The target is a bacterial VapC family toxin from a type II toxin-antitoxin system.

Target sequence: MVEFLRDSADTAKALKTIKPENLAISAVTRMELLVGAWNNAEIRKIEKSLDAIQEIAISEDISAKAIDLIRKYAKSHGLKIPDAIIAATAMDQSVELFTYNVRDFKFIKGLNLYSV

Starting minibinder sequence: QSPFEQFLDQVEKIIKKLIEILEENEEVSEESAFAAAGGGSLALLKLFLAMELFVYRKGKKARKKQ

Predicted structure:
């Protein structure tokens, strides 16, 4: 437990070095965070924390890419729909994806993961 | 300091407090450590662990669609 917490603190520190203008989230990521909130007060807190972070909409191209990823990886690696859309977004935008759940994404060919 | 940076500061503070509690009280449960660290500590950590962020290198920016 303590080693996990230390790694998580190092990650938070590293993310603070990235200028907010160089960060974005998927609409799916925003929806997942809001769905996970316990109440409306937490929703407001989440929205405020993300205020300066760009959001990338699910375009037609992203939707098509996500379907292709599901076709390729759903049965072989258990790729879930939210993760497929997130990966497709990173690939469409030619950007790196940061996630604490690297295991859910590392098998996707053509996806670049951000390393802290 | 942006609201996102403030969020990350809060995450670091909660993590540091949890580590102190767990190291000083080897028999304390994780649930008790979260309670002692303050209300909402588990929720804050869960939010941080669930984030997926796109990172742009060297000044590149998200492409906007109209």

All structures and binding outcomes here are computed, not measured.

## Mutant 1

Versus the running best, initially the starting design, the binder with A43G, F48I and Y56K is predicted to be weaker. In the third helix, F48 rests on target S8, T11 and A12, whereas isoleucine only grazes target Y100. On the strand, K56 finds new hydrogen bonds but gives up the tyrosine's contacts with target A24 and Q93. G43 loses a faint touch on target E42. Losing two aromatic rings may be the cost, though the mutations are not separated.

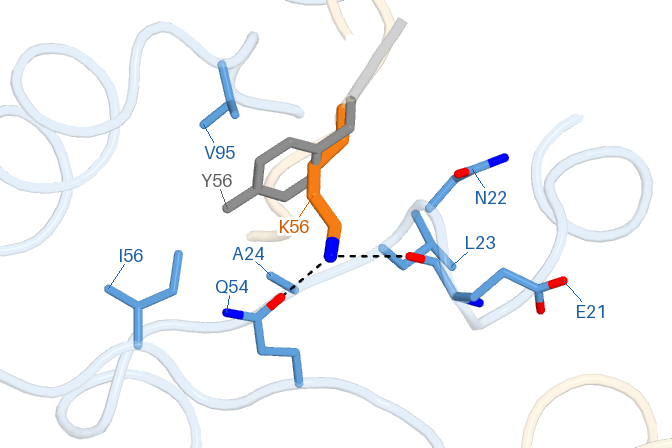
Y56K near target E21, N22, A24, Q54 and V95, with the old side chain gray, the new one orange and target residues blue. Dashes in these pictures mark polar contacts in a single prediction; a bond that most other predictions lack is treated as absent in the text.

## Mutant 2

With D9S, E12K and L53V, the modelled interface is likely worse than that of the running best. The first helix loses both salt bridges to target K16: S9 offers only a hydrogen bond, and K12 brings a like charge close. On the strand, V53 keeps its backbone bond to target F98, but trades packing against target L15 and F98 for L23. Either poorer charge pairing or the shorter side chain could be responsible.

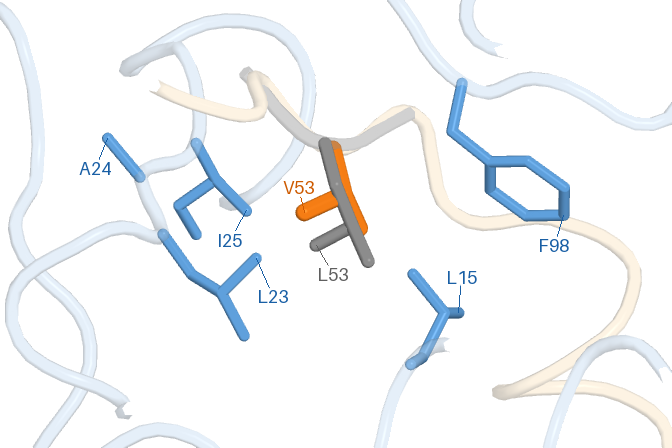
L53V with target L15, L23 and F98.

## Mutant 3

With K46R, the binder is predicted to hold the target more tightly. K46, in the third helix, has no lasting contact, and arginine just brushes target W38. Its flat guanidinium group can suit an aromatic neighbor, but so faint a contact hardly explains the gain. K46R joins the running best.

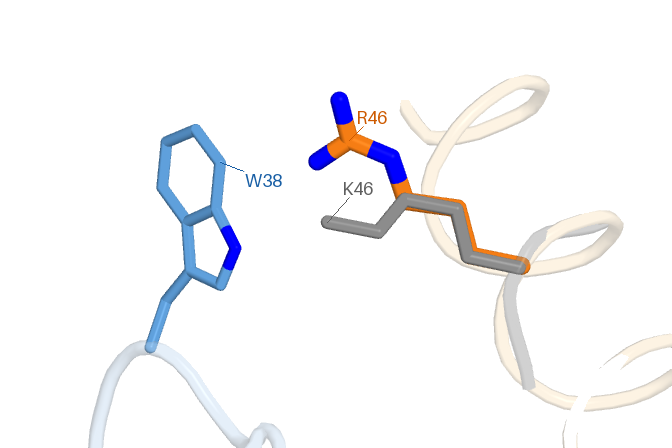
K46R beside target W38.

## Mutant 4

Carrying P3S, L44D and E52D, the modelled complex appears about as stable as the running best. S3 adds hydrogen bonds to target K48 and D51, and the previously idle position 44 pairs with target K45. In the loop, D52 switches its hydrogen bond from target T29 to T99 but remains near the acidic target residues E32 and D83. Losses elsewhere, including binder F4's backbone bond to target S49, may offset the additions. None is kept.

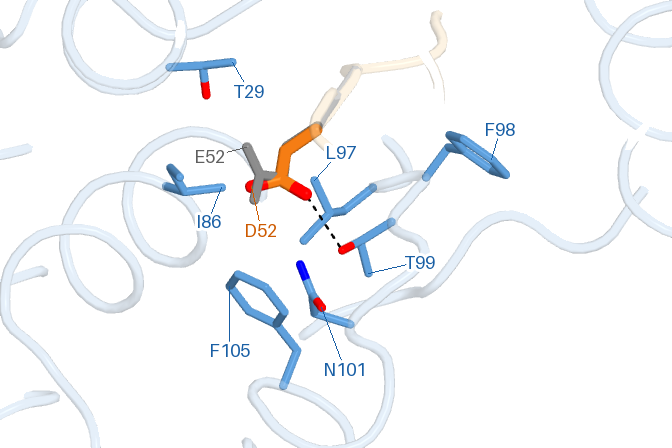
E52D with target T29, I86 and T99.

## Mutant 5

Versus the running best, the E5Q, I15L, F54Q mutant is predicted to be the weaker binder. In the first helix, Q5 bonds to the backbone of target K16, and L15 loses touch with target L5. The largest change is on the strand, where F54 fills a mostly hydrophobic pocket including target I25, I56, I86, A90, V95 and L97. Glutamine retains only I86 of that lining, and the binder shifts. The vacated pocket is a plausible cause.

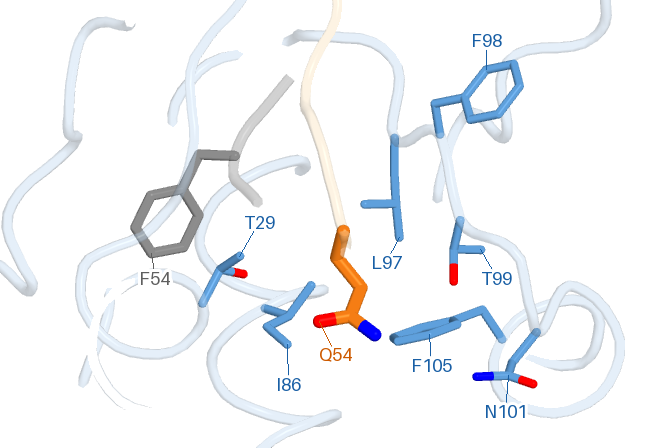
F54Q near target T29, I86, L97 and F105, with the old binder laid onto the new pose.

## Mutant 6

For F54Q alone, the computed interface is far worse than that of the running best. Again the pocket contacts and the backbone bond to target A24 largely give way to contacts with target T29, I86 and F105, and the pose moves. This mutation is therefore damaging by itself, probably because a polar amide cannot replace a large ring among hydrophobic side chains. F54 stays.

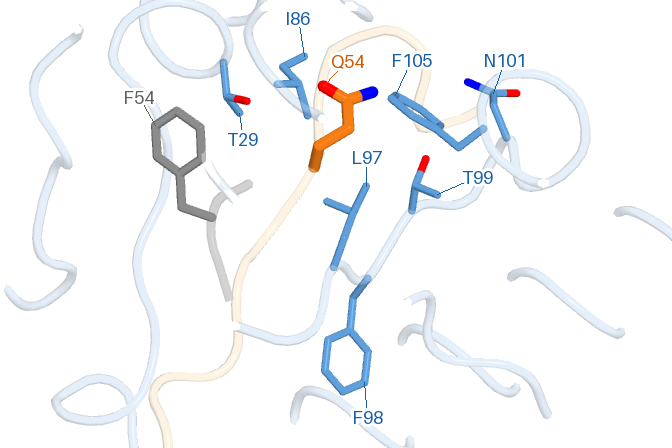
F54Q near target T29, I86, L97 and F105, with the old binder superposed on the new pose.

## Mutant 7

With V55I, predicted binding is about as tight as before. Both side chains lie against target I18 and Y114, and the backbone bond to target E96 persists. Both are also beta-branched, which suits a strand, and the extra carbon seems to add little. V55 remains.

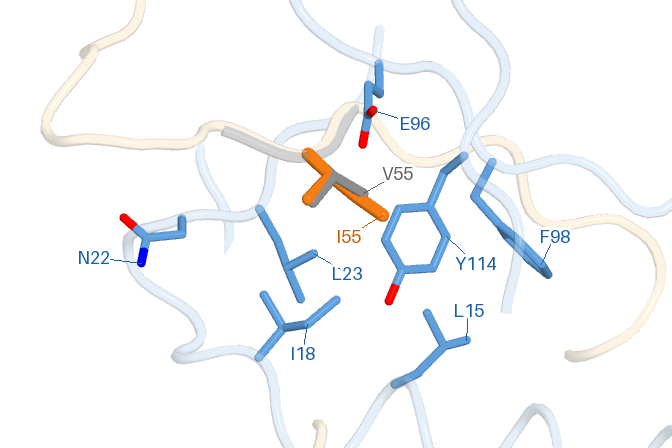
V55I with target I18, E96 and Y114.

## Mutant 8

Carrying I19V, the complex is computed to be about as stable as the running best. Valine reaches the same target residues from the first helix, V2, L5 and R6, so the smaller hydrophobic group appears sufficient. The mutation is not adopted.

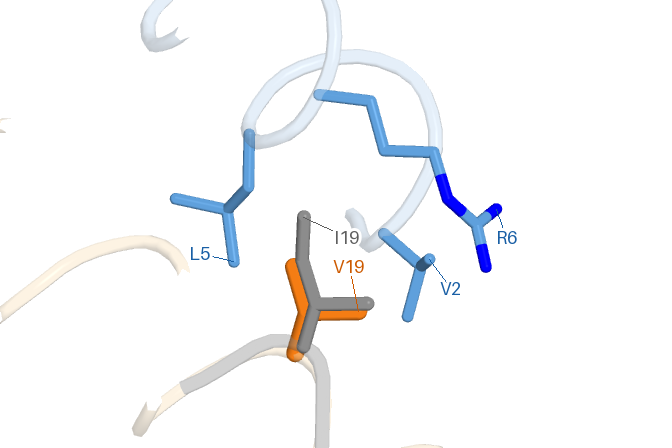
I19V against target V2, L5 and R6.

## Mutant 9

Versus the running best, the E23M mutant is predicted to bind more weakly. E23, in the first helix, touches target V2 and forms a salt bridge with target R6. Methionine preserves the packing but has no charge, which suggests that the ion pair is what matters here. E23 stays.

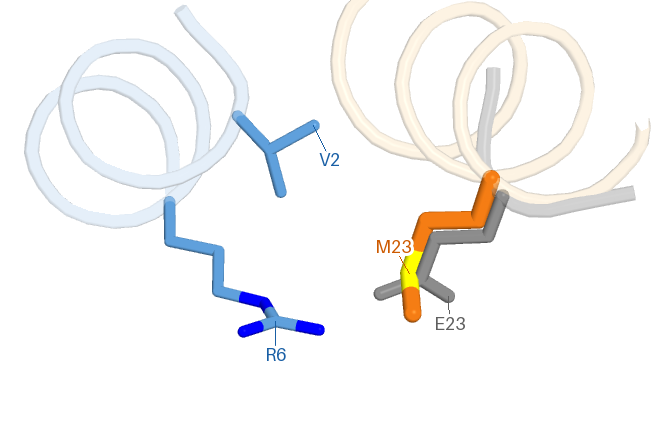
E23M beside target V2 and R6.

## Mutant 10

With F48Y, L49F and V55I, the modelled interface is likely better than that of the running best. Y48 gives up some packing but hydrogen bonds to target Y100 and the backbone of target S8 and A12. The larger F49 keeps leucine's contacts with target F4 and Y100 and adds target S8. I55 touches the same residues as valine and was neutral alone, so the gain probably comes from the third helix. All three are carried forward.

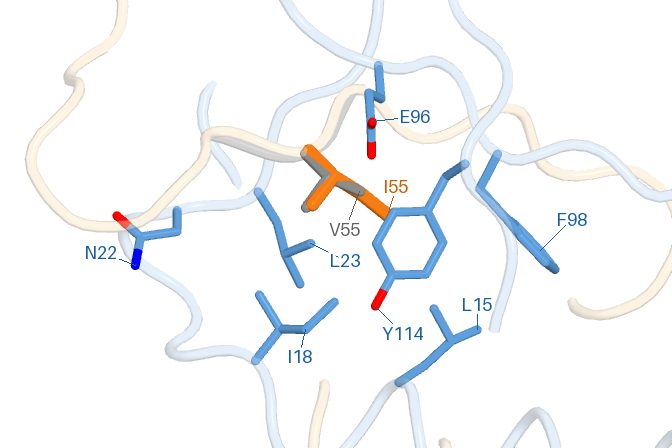
V55I among target I18, E96 and Y114.

## Mutant 11

With E5K and A43L, the binder is expected to bind about as tightly as the running best. L43 extends alanine's contact with target E42 to K45 and I46. Meanwhile K5 keeps target P20 but loses target K16, as might be expected of two positive charges. The effects may cancel, or both may be small. Neither is kept.

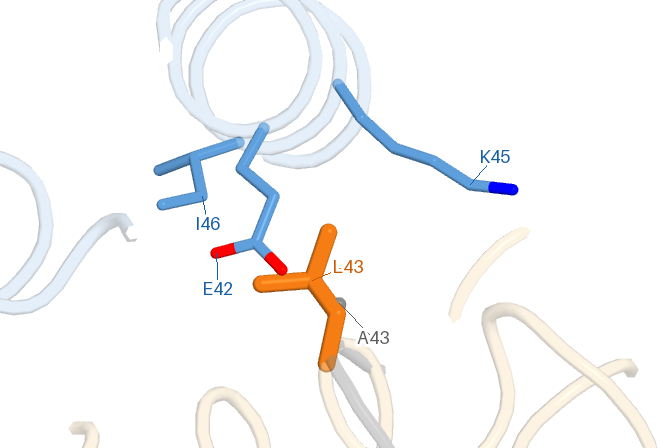
A43L with target E42, K45 and I46.

## Mutant 12

Carrying I15L and G40E, the modelled complex appears more stable than the running best. G40, in the third helix, scarcely reaches target K45, while glutamate lies along it and forms a salt bridge. Binder L44 now meets that lysine too. L15 keeps target S8 and A9 but loses L5. The new charge pair is the more obvious explanation, though it is not tested alone. Both mutations enter the running best.

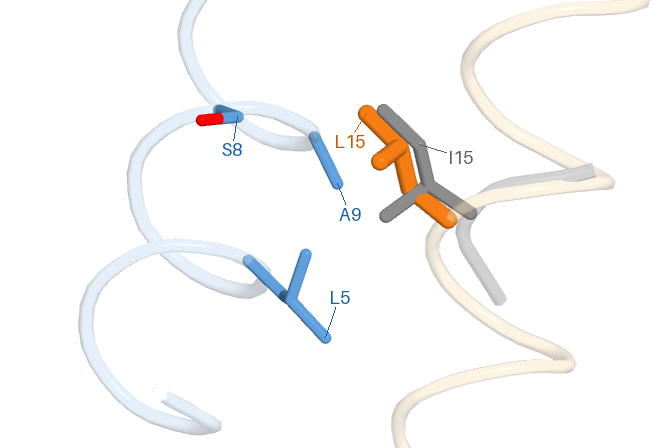
I15L near target L5, S8 and A9.

## Mutant 13

Versus the running best, the E5Q, E52D mutant is predicted to be about an equally good binder. Q5 keeps its contacts with target K16 and P20 and adds a bond to the K16 backbone. D52 again swaps target T29 for T99. Shortening this side chain leaves its charge near target E32 and D83, so any repulsion probably persists. The running best is unchanged.

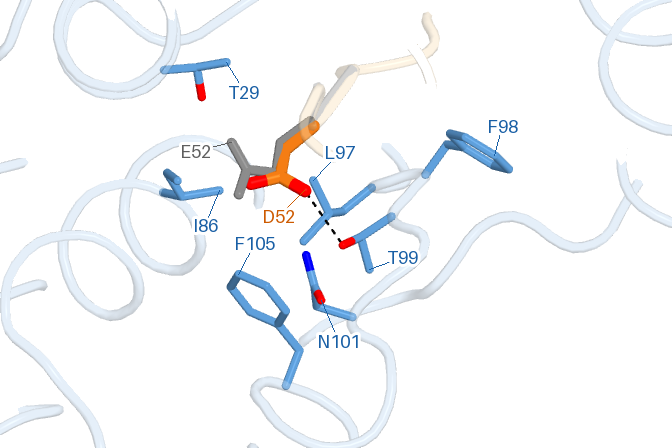
E52D near target T29, I86 and T99.

## Mutant 14

With P3S and F54Q, the computed interface is far worse than that of the running best. S3 turns proline's faint contact with target K48 into packing and a hydrogen bond. Q54, however, retains only target I86, and the binder shifts, parting binder E40 from target K45. This resembles F54Q alone, and neither mutation is kept.

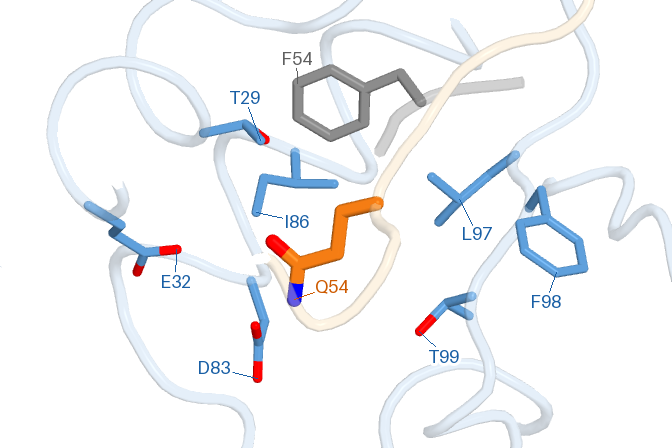
F54Q near target T29, I86 and L97, with the old binder overlaid on the new pose.

## Mutant 15

With L42T and F54Q, the binder is predicted to bind far less tightly. Position 42 makes no lasting target contact as either residue. Q54 hydrogen bonds to target T29 and touches I86, but the other pocket contacts vanish as the pose moves. The missing ring again seems the main cause, and the mutant is dropped.

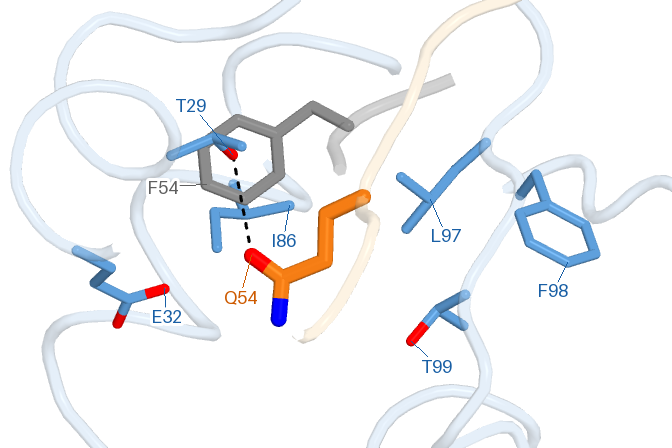
F54Q with target T29, I86 and L97, the old binder laid onto the new pose.

## Mutant 16

Carrying L47I and F54Q, the modelled complex appears far less stable than the running best. I47 keeps target I46 but loses L33 in another shifted pose. Q54 bonds to target T29 and E32, yet these polar contacts apparently cannot replace hydrophobic burial. Any separate effect of L47I is obscured, and both are discarded.

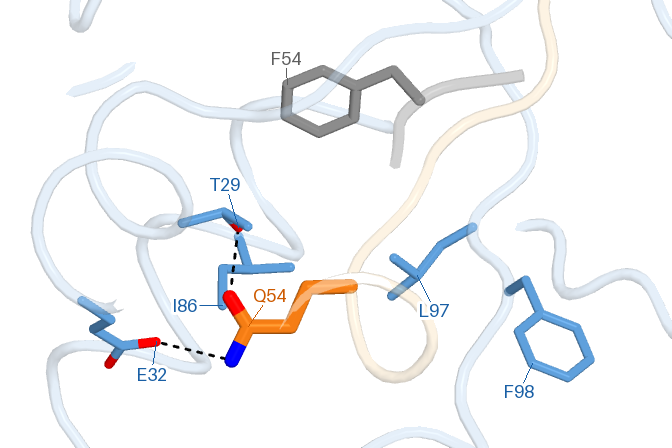
F54Q with target T29, E32 and I86, the old binder superposed on the new pose.

## Mutant 17

Versus the running best, the Y48F, I55V mutant is predicted to bind about equally well. F48 loses the tyrosine's hydrogen bonds but still lies against target A12 and Y100 and adds T11. V55 keeps isoleucine's contacts. Since these reversions cost little, L49F may account for the gain in mutant 10, although it is never tested alone. Y48 and I55 remain.

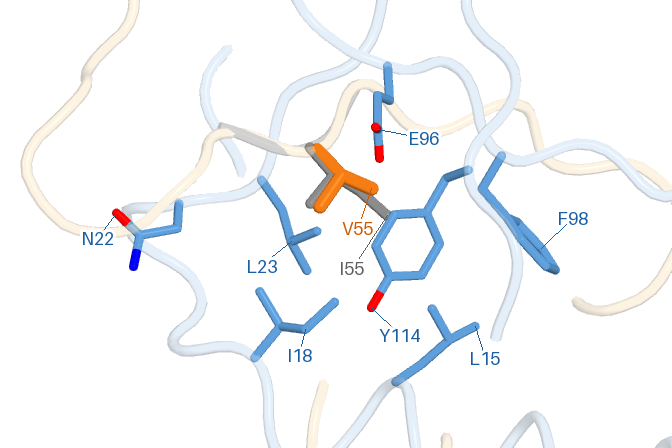
I55V with target I18, E96 and Y114.

## The overall best

Mutant 12 is the best design, carrying I15L, G40E, K46R, F48Y, L49F and V55I. It is predicted to bind far better than the start, with a confidently modelled interface in which R46 now rests on target W38 and forms a salt bridge with target E42.

Final sequence: QSPFEQFLDQVEKILKKLIEILEENEEVSEESAFAAAGGESLALLRLYFAMELFIYRKGKKARKKQ

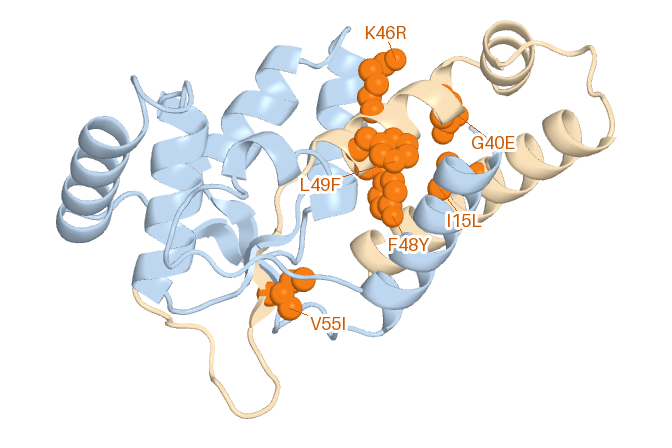
The final complex, with the target pale blue, the binder pale orange and side chains that differ from the start as orange spheres.

## What the target wants

The predictions most clearly favor a large hydrophobic ring at binder position 54, anchoring a strand whose backbone pairs with target N22, A24, E96 and F98. Around it, the best design keeps L53 and Y56, with valine or isoleucine serving equally at 55. In the third helix, they favor aromatic residues at 48 and 49 near target Y100, with the hydroxyl at 48 apparently optional, and arginine over lysine at 46. On the first helix, either isoleucine or valine suffices at 19.

Acidic binder residues facing the target's basic ones also look favorable: E23 with R6 and, on evidence from combined mutations only, E40 with K45 and D9 with K16. The predictions argue against polar glutamine at 54, removing the charge at 23 and, less certainly, placing lysine at 12 or giving up the rings at 48 and 56. Extra hydrogen bonds from positions 3 and 5 bring no evident predicted gain.